A lone tryptophan stands out at this site on an acyl carrier protein from Propionibacteriales. It was the only aromatic residue in a largely helical surface where leucines lay among many aspartates and glutamates, and the binder facing it was a nanobody. Every structure and binding effect described here was calculated, and none was measured.

Target sequence: MTGNSRQLIALLRAVARLALPAADQEAYLAGIGVGDLADELALDLEDAPQLGVQLGLTQAELDLLTTIDQHLEQMSGPGNEKLWRGPALHTDERWAEVRQLARQFLFLQGQ

Starting nanobody: QVQLVESGGGLVQPGRSLRLSCAASGYTGTFYYMAWYRQAPGKQRELVASIYLSGFTEYADSVKGRFTISRDNGKNTVYLQMNSLKPEDTAVYYCNVRTGKYWGQGTQVTVSS

The two are predicted to dock like this:
């Protein structure tokens, strides 16, 4: 079993966290001791598009990872701090979009 | 290859300000965590300030209220505004991303009369 297998598993777990229903995302964050700081859902997706190339993912899978990264970047910055707290996970359409993209990625991986 | 280049260091008198910058190259994605560390001669490297993609920030107690970390949206660049500098702030300041994975070469800050 190679380092590529471990990297793929870590990538899939990171995407799965973004795919969870909001209540489960909050339970995850509380369980790791970070309160409701939603940044912790995304930290392991750093480098995901580049890692996906190294792992030989399909272009469709790579496009989804890139789109997720672009959404998260556009959700960032001054004035968006509340977007990254627990209430927004339930109510903001941008988290619903990220969740949908993550679920699409996982569906492709399951095929 | 990811490269981080710090700039903005120098020699200043106590009470003055400096602004450090760290620019990343060789990376096409987004850094979700960026930080500044510092190391004085004979001491261990210590966290000064960190910033998440969300804009959430953390500071060492010794710099809270004097230093401000910020990042540029759409660029992998992090800044450290250092006000009311003290001699004990003298150190090499390092940029860090990916929670300790990538480091710059450092920029010297010297605060003395």
């Amino acid at each position: 079993m190679t380092g590529n297998s471990r990297q793929l598993i870590a990538l899939l777990r990171a995407v799965a966290r973004l795919a969870l229903p909001a209540a489960d995302q909050e339970a995850y964050l509380a369980g790791i001791g970070v309160g409701d700081l939603a940044d912790e859902l995304a930290l392991d997706l750093e480098d995901a598009p580049q890692l996906g190339v190294q792992l030989g993912l399909t272009q469709a899978e790579l496009d989804l990872l890139t789109t997720i990264d672009q959404h998260l970047e556009q959700m960032s910055g001054p004035g968006n701090e509340k977007l990254w707290r627990g209430p927004a996970l339930h109510t903001d359409e941008r988290w619903a979009e990220v969740r949908q993209l993550a679920r699409q990625f996982l569906f492709l991986q399951g095929q | 290859q990811v490269q981080l280049v710090e700039s903005g260091g120098g020699l200043v008198q106590p009470g003055r300000s400096l602004r450090l910058s760290c620019a990343a190259s060789g990376y096409t994605g987004t850094f979700y965590y960026m930080a500044w560390y510092r190391q004085a001669p004979g001491k261990q490297r210590e966290l000064v300030a960190s910033i998440y993609l969300s804009g959430f920030t953390e500071y060492a107690d010794s710099v809270k209220g004097r230093f401000t970390i910020s990042r540029d949206n759409g660029k992998n660049t992090v800044y450290l505004q250092m006000n009311s500098l003290k001699p004990e702030d003298t150190a090499v300041y390092y940029c860090n991303v990916r929670t300790g994975k990538y480091w710059g070469q450092g920029t010297q800050v010297t605060v003395s009369s």

Residues are numbered sequentially along each chain, without an antibody numbering scheme. Replacements were always in the nanobody, and each mutant was built on and compared with the baseline, the best design up to that point.

## Mutant 1: Phe31→Ile/Ser54→Leu

Phe31 in CDR1 rested against target Glu46. Ser54 in CDR2 touched target Trp84 and hydrogen-bonded to target Asp39 through both backbone and side chain. The pair of replacements was predicted to diminish binding and was dropped. The mutant could not be placed reliably, so its contacts were unknown. Leucine has no hydroxyl to offer Asp39, a plausible cost, although Ile31 may have contributed.

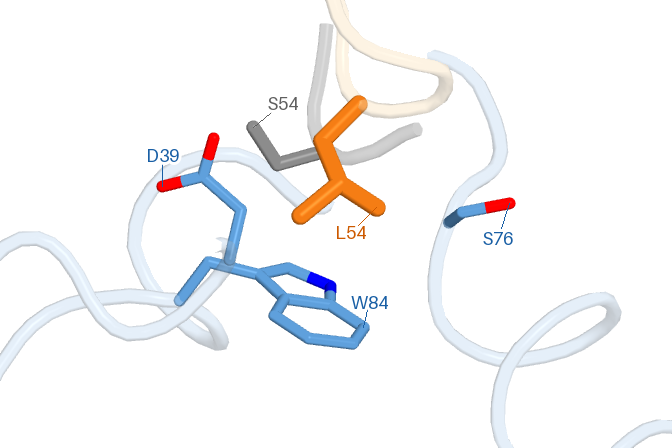
Ser54→Leu, with the old side chain in gray, the new one in orange, and target Asp39, Ser76 and Trp84 in blue. In every panel, a dashed line is a polar contact in that particular model; a bond that most other predictions lack is treated as absent in the text.

## Mutant 2: Tyr32→Lys

Tyr32 in CDR1 lay against target Ala42, Leu43, Leu45, Glu46 and Leu72. Its side chain hydrogen-bonded to target Asp69, and its backbone to Glu46. With lysine, computed binding went down, and tyrosine stayed. No dependable pose emerged. A positive charge might seem suited to an acidic target, but a thin, flexible chain probably covered this largely nonpolar patch less well than a ring.

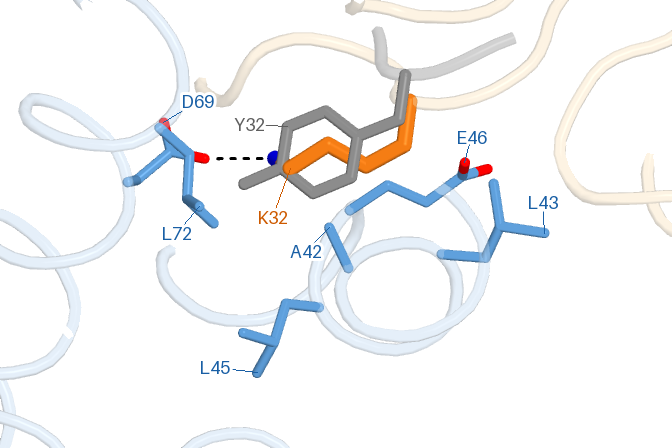
Tyr32→Lys among target Ala42, Leu43, Leu45, Glu46, Asp69 and Leu72.

## Mutant 3: Tyr52→Phe

Tyr52 in CDR2 leaned on target Asp39 and Leu43. Phenylalanine was predicted to bind worse and was not kept. The binding geometry became uncertain. Only a hydroxyl had been removed, which suggested that a polar tip mattered near the target's acids, though the starting contacts showed no hydrogen bond to explain it.

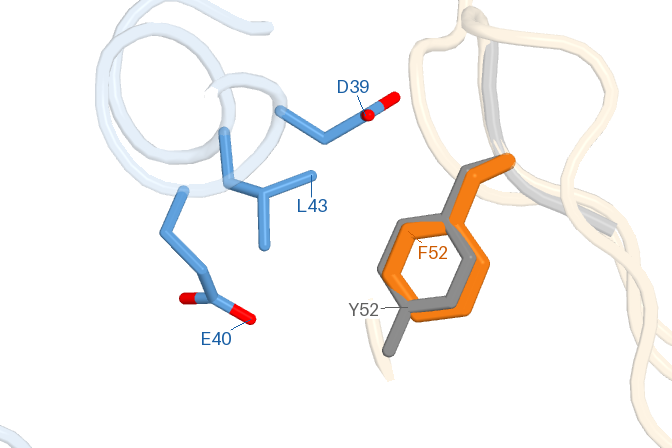
Tyr52→Phe beside target Asp39, Glu40 and Leu43.

## Mutant 4: Thr30→Ala/Ser54→Arg

Thr30 in CDR1 hydrogen-bonded to target Asp69, while Ser54 bonded to target Asp39 beside Trp84. This mutant was inferior by the score and was discarded. It had no trustworthy pose. Both replacements removed a hydroxyl that had served an aspartate, and arginine may have been too bulky for the serine's place, but their effects could not be separated.

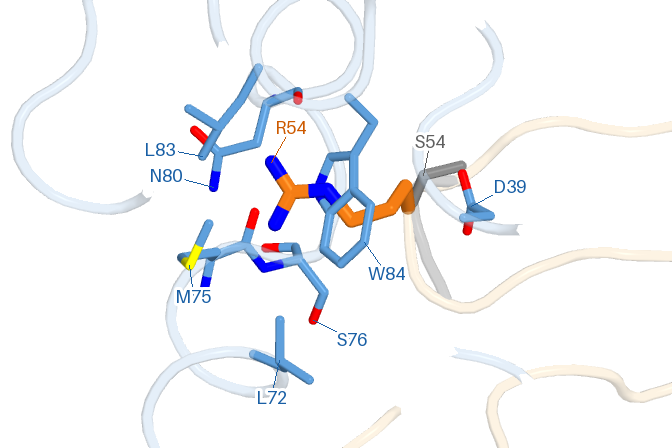
Ser54→Arg, laid onto the earlier design's pose, near target Asp39, Leu72, Ser76 and Trp84.

## Mutant 5: Thr30→Pro/Leu53→Ile

Thr30 still held its bond to target Asp69. Leu53 in CDR2 sat against target Leu72, Ser76 and Trp84, with a backbone hydrogen bond to target Asp39. The modelled interface improved, and this mutant became the baseline.

Pro30 nestled against target Asp69 and Glu73, while Ile53 kept only Ser76 and Trp84. The hydrogen bonds from both positions disappeared, as did one from nanobody Tyr27 to target Asp47, so the contacts did not readily explain the gain. Proline and a branched isoleucine both restrict the backbone, and either may have steadied its loop.

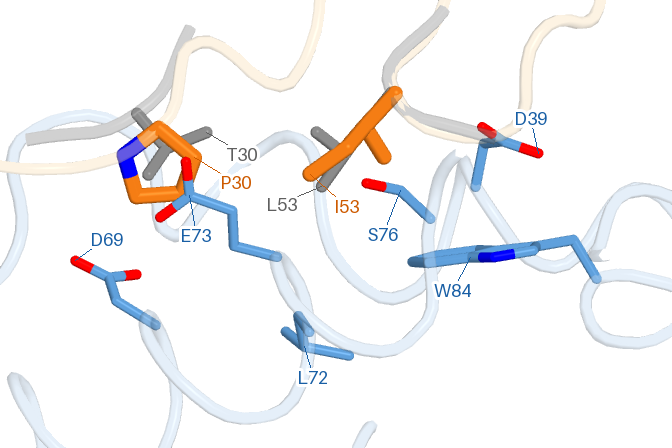
Thr30→Pro/Leu53→Ile with target Asp39, Asp69, Leu72, Glu73, Ser76 and Trp84.

## Mutant 6: Tyr33→Thr/Thr99→Ile

Tyr33 in CDR1 made a backbone hydrogen bond to target Glu46, and Thr99 in CDR3 had no consistent partner on the target. Computed binding fell sharply, so neither replacement was retained. The nanobody's position was unresolved, and the earlier contacts explained little, since threonine could make the same backbone bond. The lost ring may have supported neighboring residues, or Ile99 may have suited the acidic surroundings poorly.

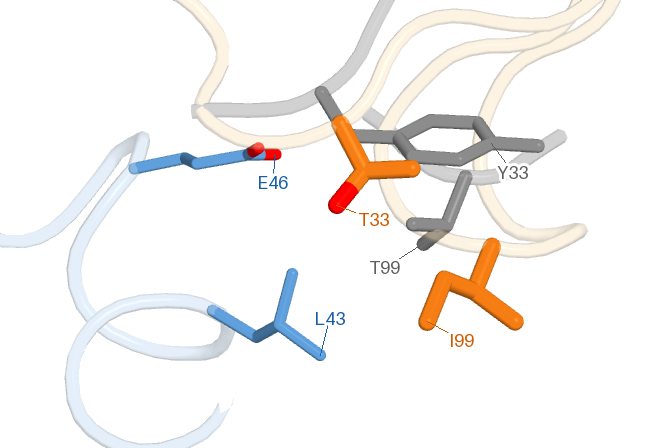
Tyr33→Thr/Thr99→Ile near target Leu43 and Glu46.

## Mutant 7: Phe56→Trp/Val97→Arg

Phe56 in CDR2 covered target Leu37, whereas Val97 in CDR3 made no lasting contact. Together the replacements were predicted to boost binding, and both entered the baseline.

Trp56 stayed on Leu37. Arg97 lay along target Glu46 and formed salt bridges with it and Asp47, largely taking over a role that nanobody Arg98 had played. Nanobody Ile53 gained contact with target Asp39 and Leu72 and a backbone bond to Gly77, while nanobody Tyr27 lost its bond to the Asp47 backbone. Adding a positive charge beside the acids was an attractive explanation, but neither replacement was tested alone.

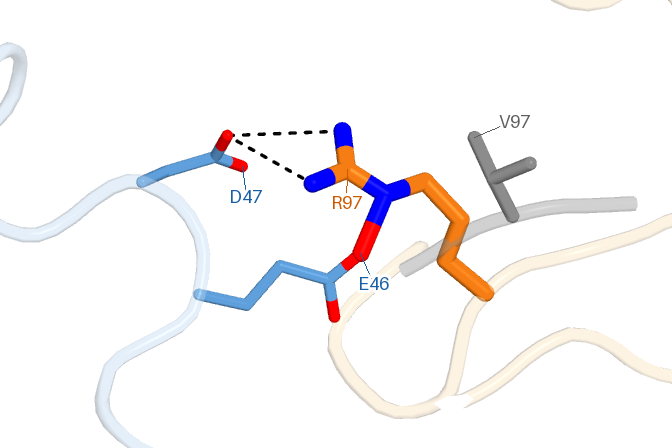
Val97→Arg facing target Glu46 and Asp47.

## Mutant 8: Trp56→Tyr

Trp56 had target Leu37 as its partner. Computed binding was essentially unchanged with tyrosine, and the baseline kept tryptophan. Tyr56 also rested on Leu37, suggesting that either aromatic face could cover this leucine. Nanobody Tyr27 drew away from target Asp47, and nanobody Ile53 lost its bond to target Gly77, at no evident net cost.

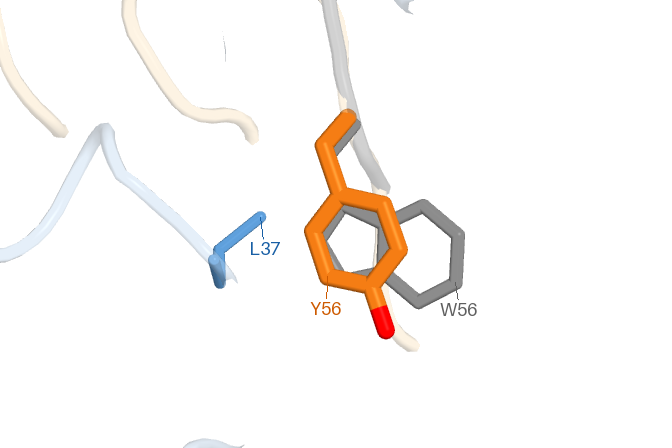
Trp56→Tyr next to target Leu37.

## Mutant 9: Ile53→Gly/Arg98→Asp

Ile53 touched target Asp39, Leu72, Ser76 and Trp84 and bonded to the Gly77 backbone. Arg98 in CDR3 now formed a salt bridge with target Glu40 and lay on Leu43. The modelled interface deteriorated severely, and the mutant was rejected. No credible arrangement was found. Glycine removed a hydrophobic side chain and aspartate put a negative charge near acids, so either could have been responsible.

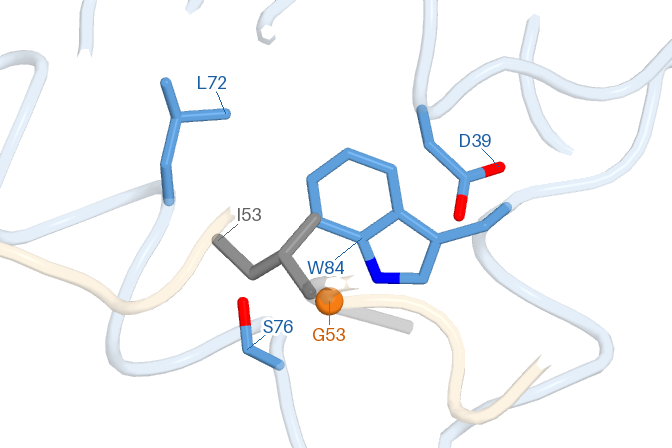
Ile53→Gly with target Asp39, Leu72, Ser76 and Trp84.

## Mutant 10: Tyr33→Asp

In this baseline, Tyr33 only grazed target Leu43 and Glu46. The aspartate mutant was predicted to bind far worse and was set aside. Its placement was unreliable. Such light contact could hardly account for so large a loss, which more likely came from repulsion by the acidic surface or from removing a ring that braced the binding loops.

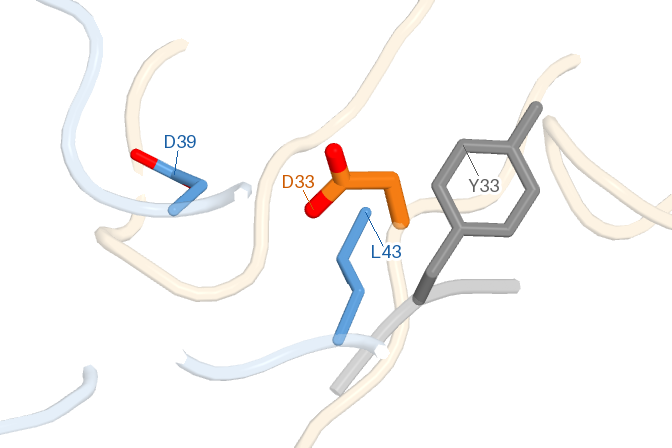
Tyr33→Asp near target Asp39 and Leu43.

## Mutant 11: Gly29→Thr/Tyr32→Phe

Gly29 in CDR1 just brushed target Asp69. Tyr32 hydrogen-bonded to that aspartate while covering the target patch around Leu43, Leu45 and Leu72. Computed binding dropped steeply, leaving the baseline as it was. The model settled on no firm pose. Phenylalanine preserved the ring but could not bond to Asp69, and threonine may have disturbed a loop shape that needed glycine.

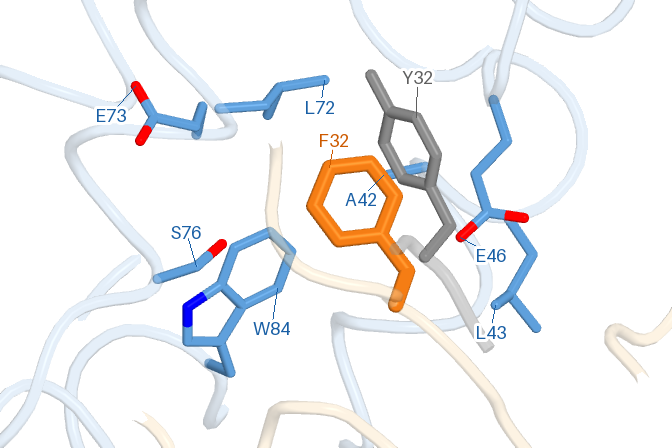
Tyr32→Phe among target Ala42, Leu43, Glu46, Leu72, Glu73, Ser76 and Trp84.

## Mutant 12: Tyr33→Ile/Thr99→Val

Tyr33 lightly touched target Leu43 and Glu46, and Thr99 was similarly marginal at target Asp44 and Glu46. The mutant was greatly inferior by the score and went no further. Its contacts could not be established. Since neither replacement added charge, repulsion was an unlikely cause. Loss of the ring at 33, or of the hydroxyl at 99, was more plausible.

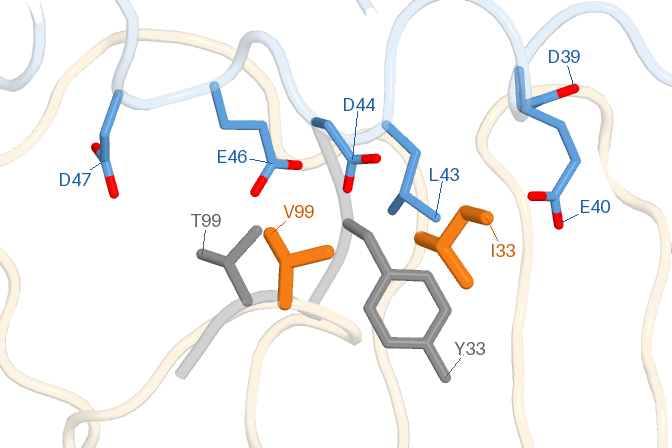
Tyr33→Ile/Thr99→Val with target Asp39, Glu40, Leu43, Asp44, Glu46 and Asp47.

## Mutant 13: Arg97→His/Arg98→Ile

Arg97 paired with target Glu46 and Asp47, while Arg98 paired with target Glu40 and touched Leu43. Replacing both was predicted to diminish binding greatly, and the arginines remained. No convincing complex resulted. Histidine is shorter and mostly neutral, and isoleucine is nonpolar, so CDR3 had probably lost its electrostatic hold on the target.

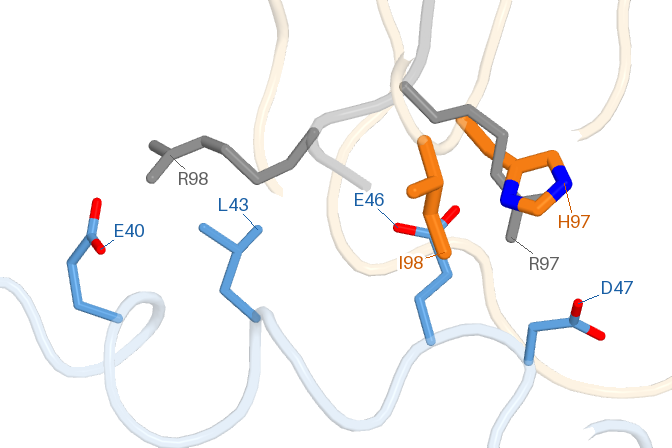
Arg97→His/Arg98→Ile opposite target Glu40, Leu43, Glu46 and Asp47.

## Mutant 14: Tyr33→Trp

Tyr33 still made only glancing contact with target Leu43 and Glu46. With tryptophan, computed binding went up, and the mutant became the baseline.

Trp33 touched the same residues just as lightly, but its neighbors shifted. Nanobody Tyr52 gained a hydrogen bond to target Glu40, Arg98 a salt bridge to target Asp44, and Thr99 a backbone bond to target Glu46. Nanobody Tyr27 lost contact with target Asp47, and Ile53 with target Asp39 and Gly77. The larger ring probably acted indirectly by positioning the loops, which would also fit the losses seen with threonine, aspartate and isoleucine here.

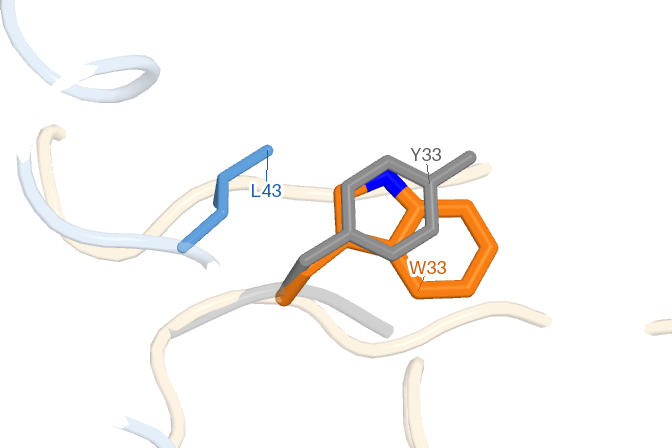
Tyr33→Trp beside target Leu43.

## Mutant 15: Pro30→Thr/Tyr32→Lys

Pro30 rested on target Asp69 and Glu73, and Tyr32 combined its broad nonpolar contact with a bond to Asp69. The mutant was predicted to bind worse and was not adopted.

Thr30 hydrogen-bonded to Asp69 and Glu73. Lys32 formed a salt bridge with Asp69 and kept most of tyrosine's partners, but not target Leu45. Nanobody Phe31 and Ile53 gained contact with target Glu46 and Asp39, respectively, while Tyr52 and the Thr99 backbone lost their recently formed bonds. The new polar contacts apparently did not make up for what was lost, in keeping with the earlier result for Lys32 alone.

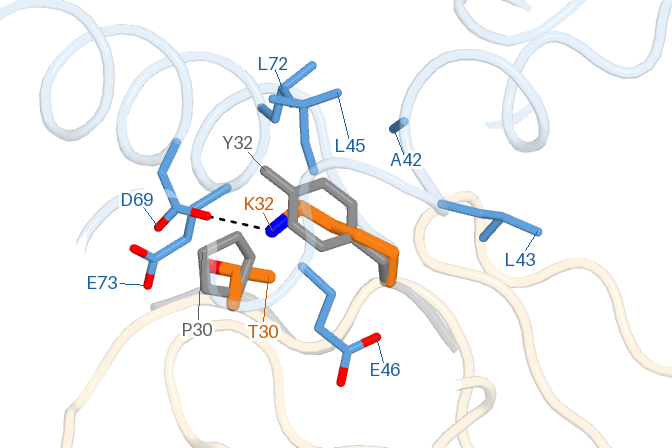
Pro30→Thr/Tyr32→Lys with target Ala42, Leu43, Leu45, Glu46, Asp69, Leu72 and Glu73.

## Mutant 16: Tyr32→Trp/Arg98→Leu

Tyr32 spanned the target's leucine patch and reached Asp69, while Arg98 lay on target Leu43 and paired with Asp44. The modelled interface deteriorated markedly, and both replacements were dropped. The pose was too uncertain to interpret. Tryptophan may have been too large or unable to reproduce tyrosine's hydrogen bond, and leucine could not form the salt bridge.

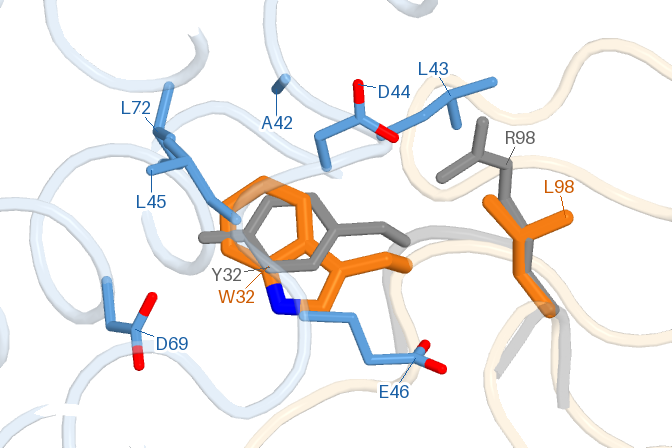
Tyr32→Trp/Arg98→Leu, laid onto the earlier design's pose, among target Ala42, Leu43, Asp44, Leu45, Glu46, Asp69 and Leu72.

## Mutant 17: Ile53→Val/Arg98→Gln

Ile53 contacted target Leu72, Ser76 and Trp84, and Arg98 engaged target Leu43 and Asp44. This combination was predicted to bind much worse and was abandoned.

Val53 kept Ser76 and Trp84 and gained contact and a backbone bond with target Asp39, but no longer reached Leu72. Gln98 kept Leu43 and made a backbone bond to target Glu46, without the salt bridge. The shorter hydrophobic side chain, the missing charge, or both probably outweighed the added bonds.

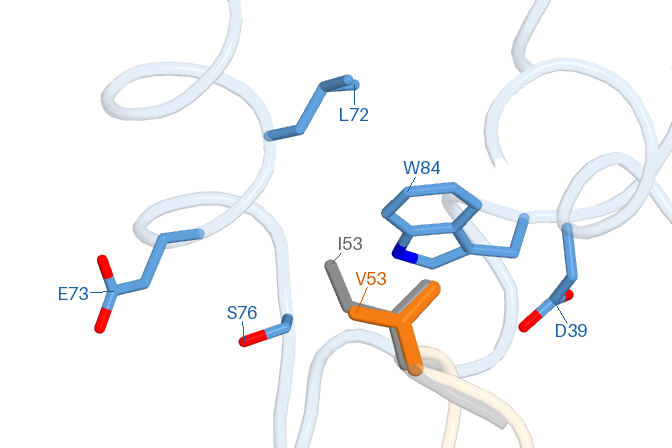
Ile53→Val near target Asp39, Leu72, Glu73, Ser76 and Trp84.

## Mutant 18: Tyr27→Leu/Ser54→Asp

Tyr27 in CDR1 by now only skimmed target Glu46, Asp47 and Gln50. Ser54 retained its bonds to target Asp39 and its contact with Trp84. Computed binding went down substantially, and the baseline stood. No reliable pose was obtained. Aspartate would have set a negative charge against Asp39 where serine had donated a hydrogen bond, although a cost from Leu27 could not be excluded.

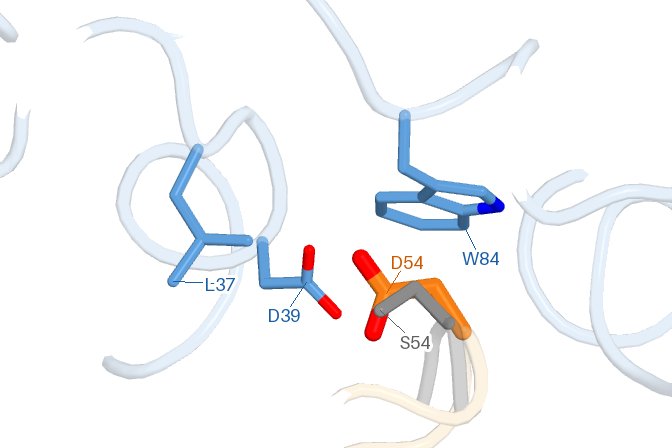
Ser54→Asp, laid onto the earlier design's pose, with target Leu37, Asp39 and Trp84.

## Mutant 19: Ile53→Leu/Thr99→His

Ile53 sat against target Leu72, Ser76 and Trp84. Thr99 had come to lie on target Glu46, bonding to it through its backbone and to both Glu46 and Asp47 through its side chain. The mutant was inferior by the score and was not carried forward.

Leu53 kept isoleucine's partners and added target Glu73, and nanobody Tyr27 regained contact and a hydrogen bond with Asp47. His99 still touched Glu46 but made none of threonine's bonds. That loss was the likelier cause, though Leu53 could have shared the blame.

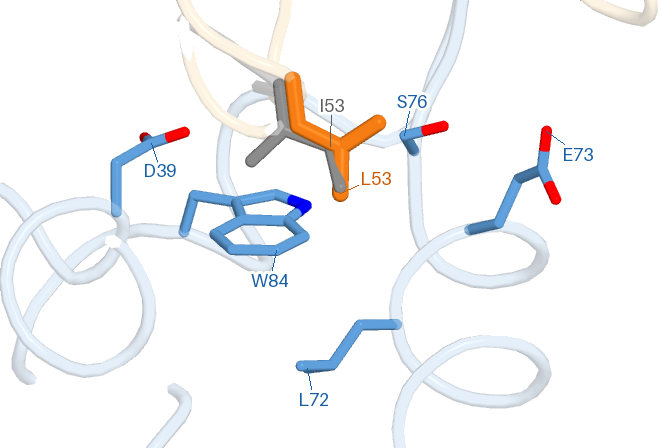
Ile53→Leu with target Asp39, Leu72, Glu73, Ser76 and Trp84.

## The final design and the target's preferences

The best design was mutant 14, which carried Thr30→Pro/Tyr33→Trp/Leu53→Ile/Phe56→Trp/Val97→Arg. It was predicted to bind far better than the starting nanobody, with moderate confidence in the modelled interface.

Final nanobody: QVQLVESGGGLVQPGRSLRLSCAASGYTGPFYWMAWYRQAPGKQRELVASIYISGWTEYADSVKGRFTISRDNGKNTVYLQMNSLKPEDTAVYYCNRRTGKYWGQGTQVTVSS

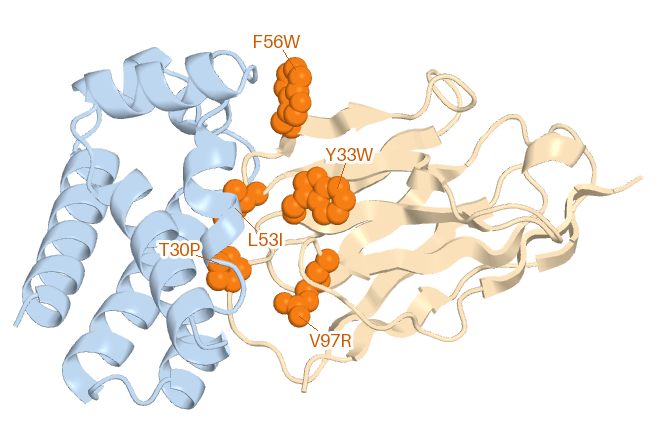
The whole final complex, with the target in pale blue, the nanobody in pale orange, and side chains that differ from the start as orange spheres.

The predictions favored a binder that covered the target's nonpolar patches while offering hydroxyls and positive charges to the surrounding acids. In CDR1, Tyr32 did both, lying across the target's leucines and bonding to Asp69. Pro30 fitted against target Asp69 and Glu73, and position 33 did best with a large aromatic ring despite little direct contact.

In CDR2, the favored residues were Tyr52 with its hydroxyl at target Glu40, hydrophobic Ile53 at target Leu72 and Trp84, and small, polar Ser54 at target Asp39. Either tryptophan or tyrosine served at 56, over target Leu37. In CDR3, Arg97 and Thr99 engaged target Glu46 and Asp47, and Arg98 paired with target Asp44.

Many of these preferences rested on paired replacements and so remained inferences. With that limit, the predictions argued against adding acidic residues, removing the arginines or the hydroxyls that faced acids, and shrinking positions 33 or 53. Positive charge was not favored everywhere either, as mutants with Lys32 or Arg54 were predicted to bind worse than those keeping tyrosine and serine.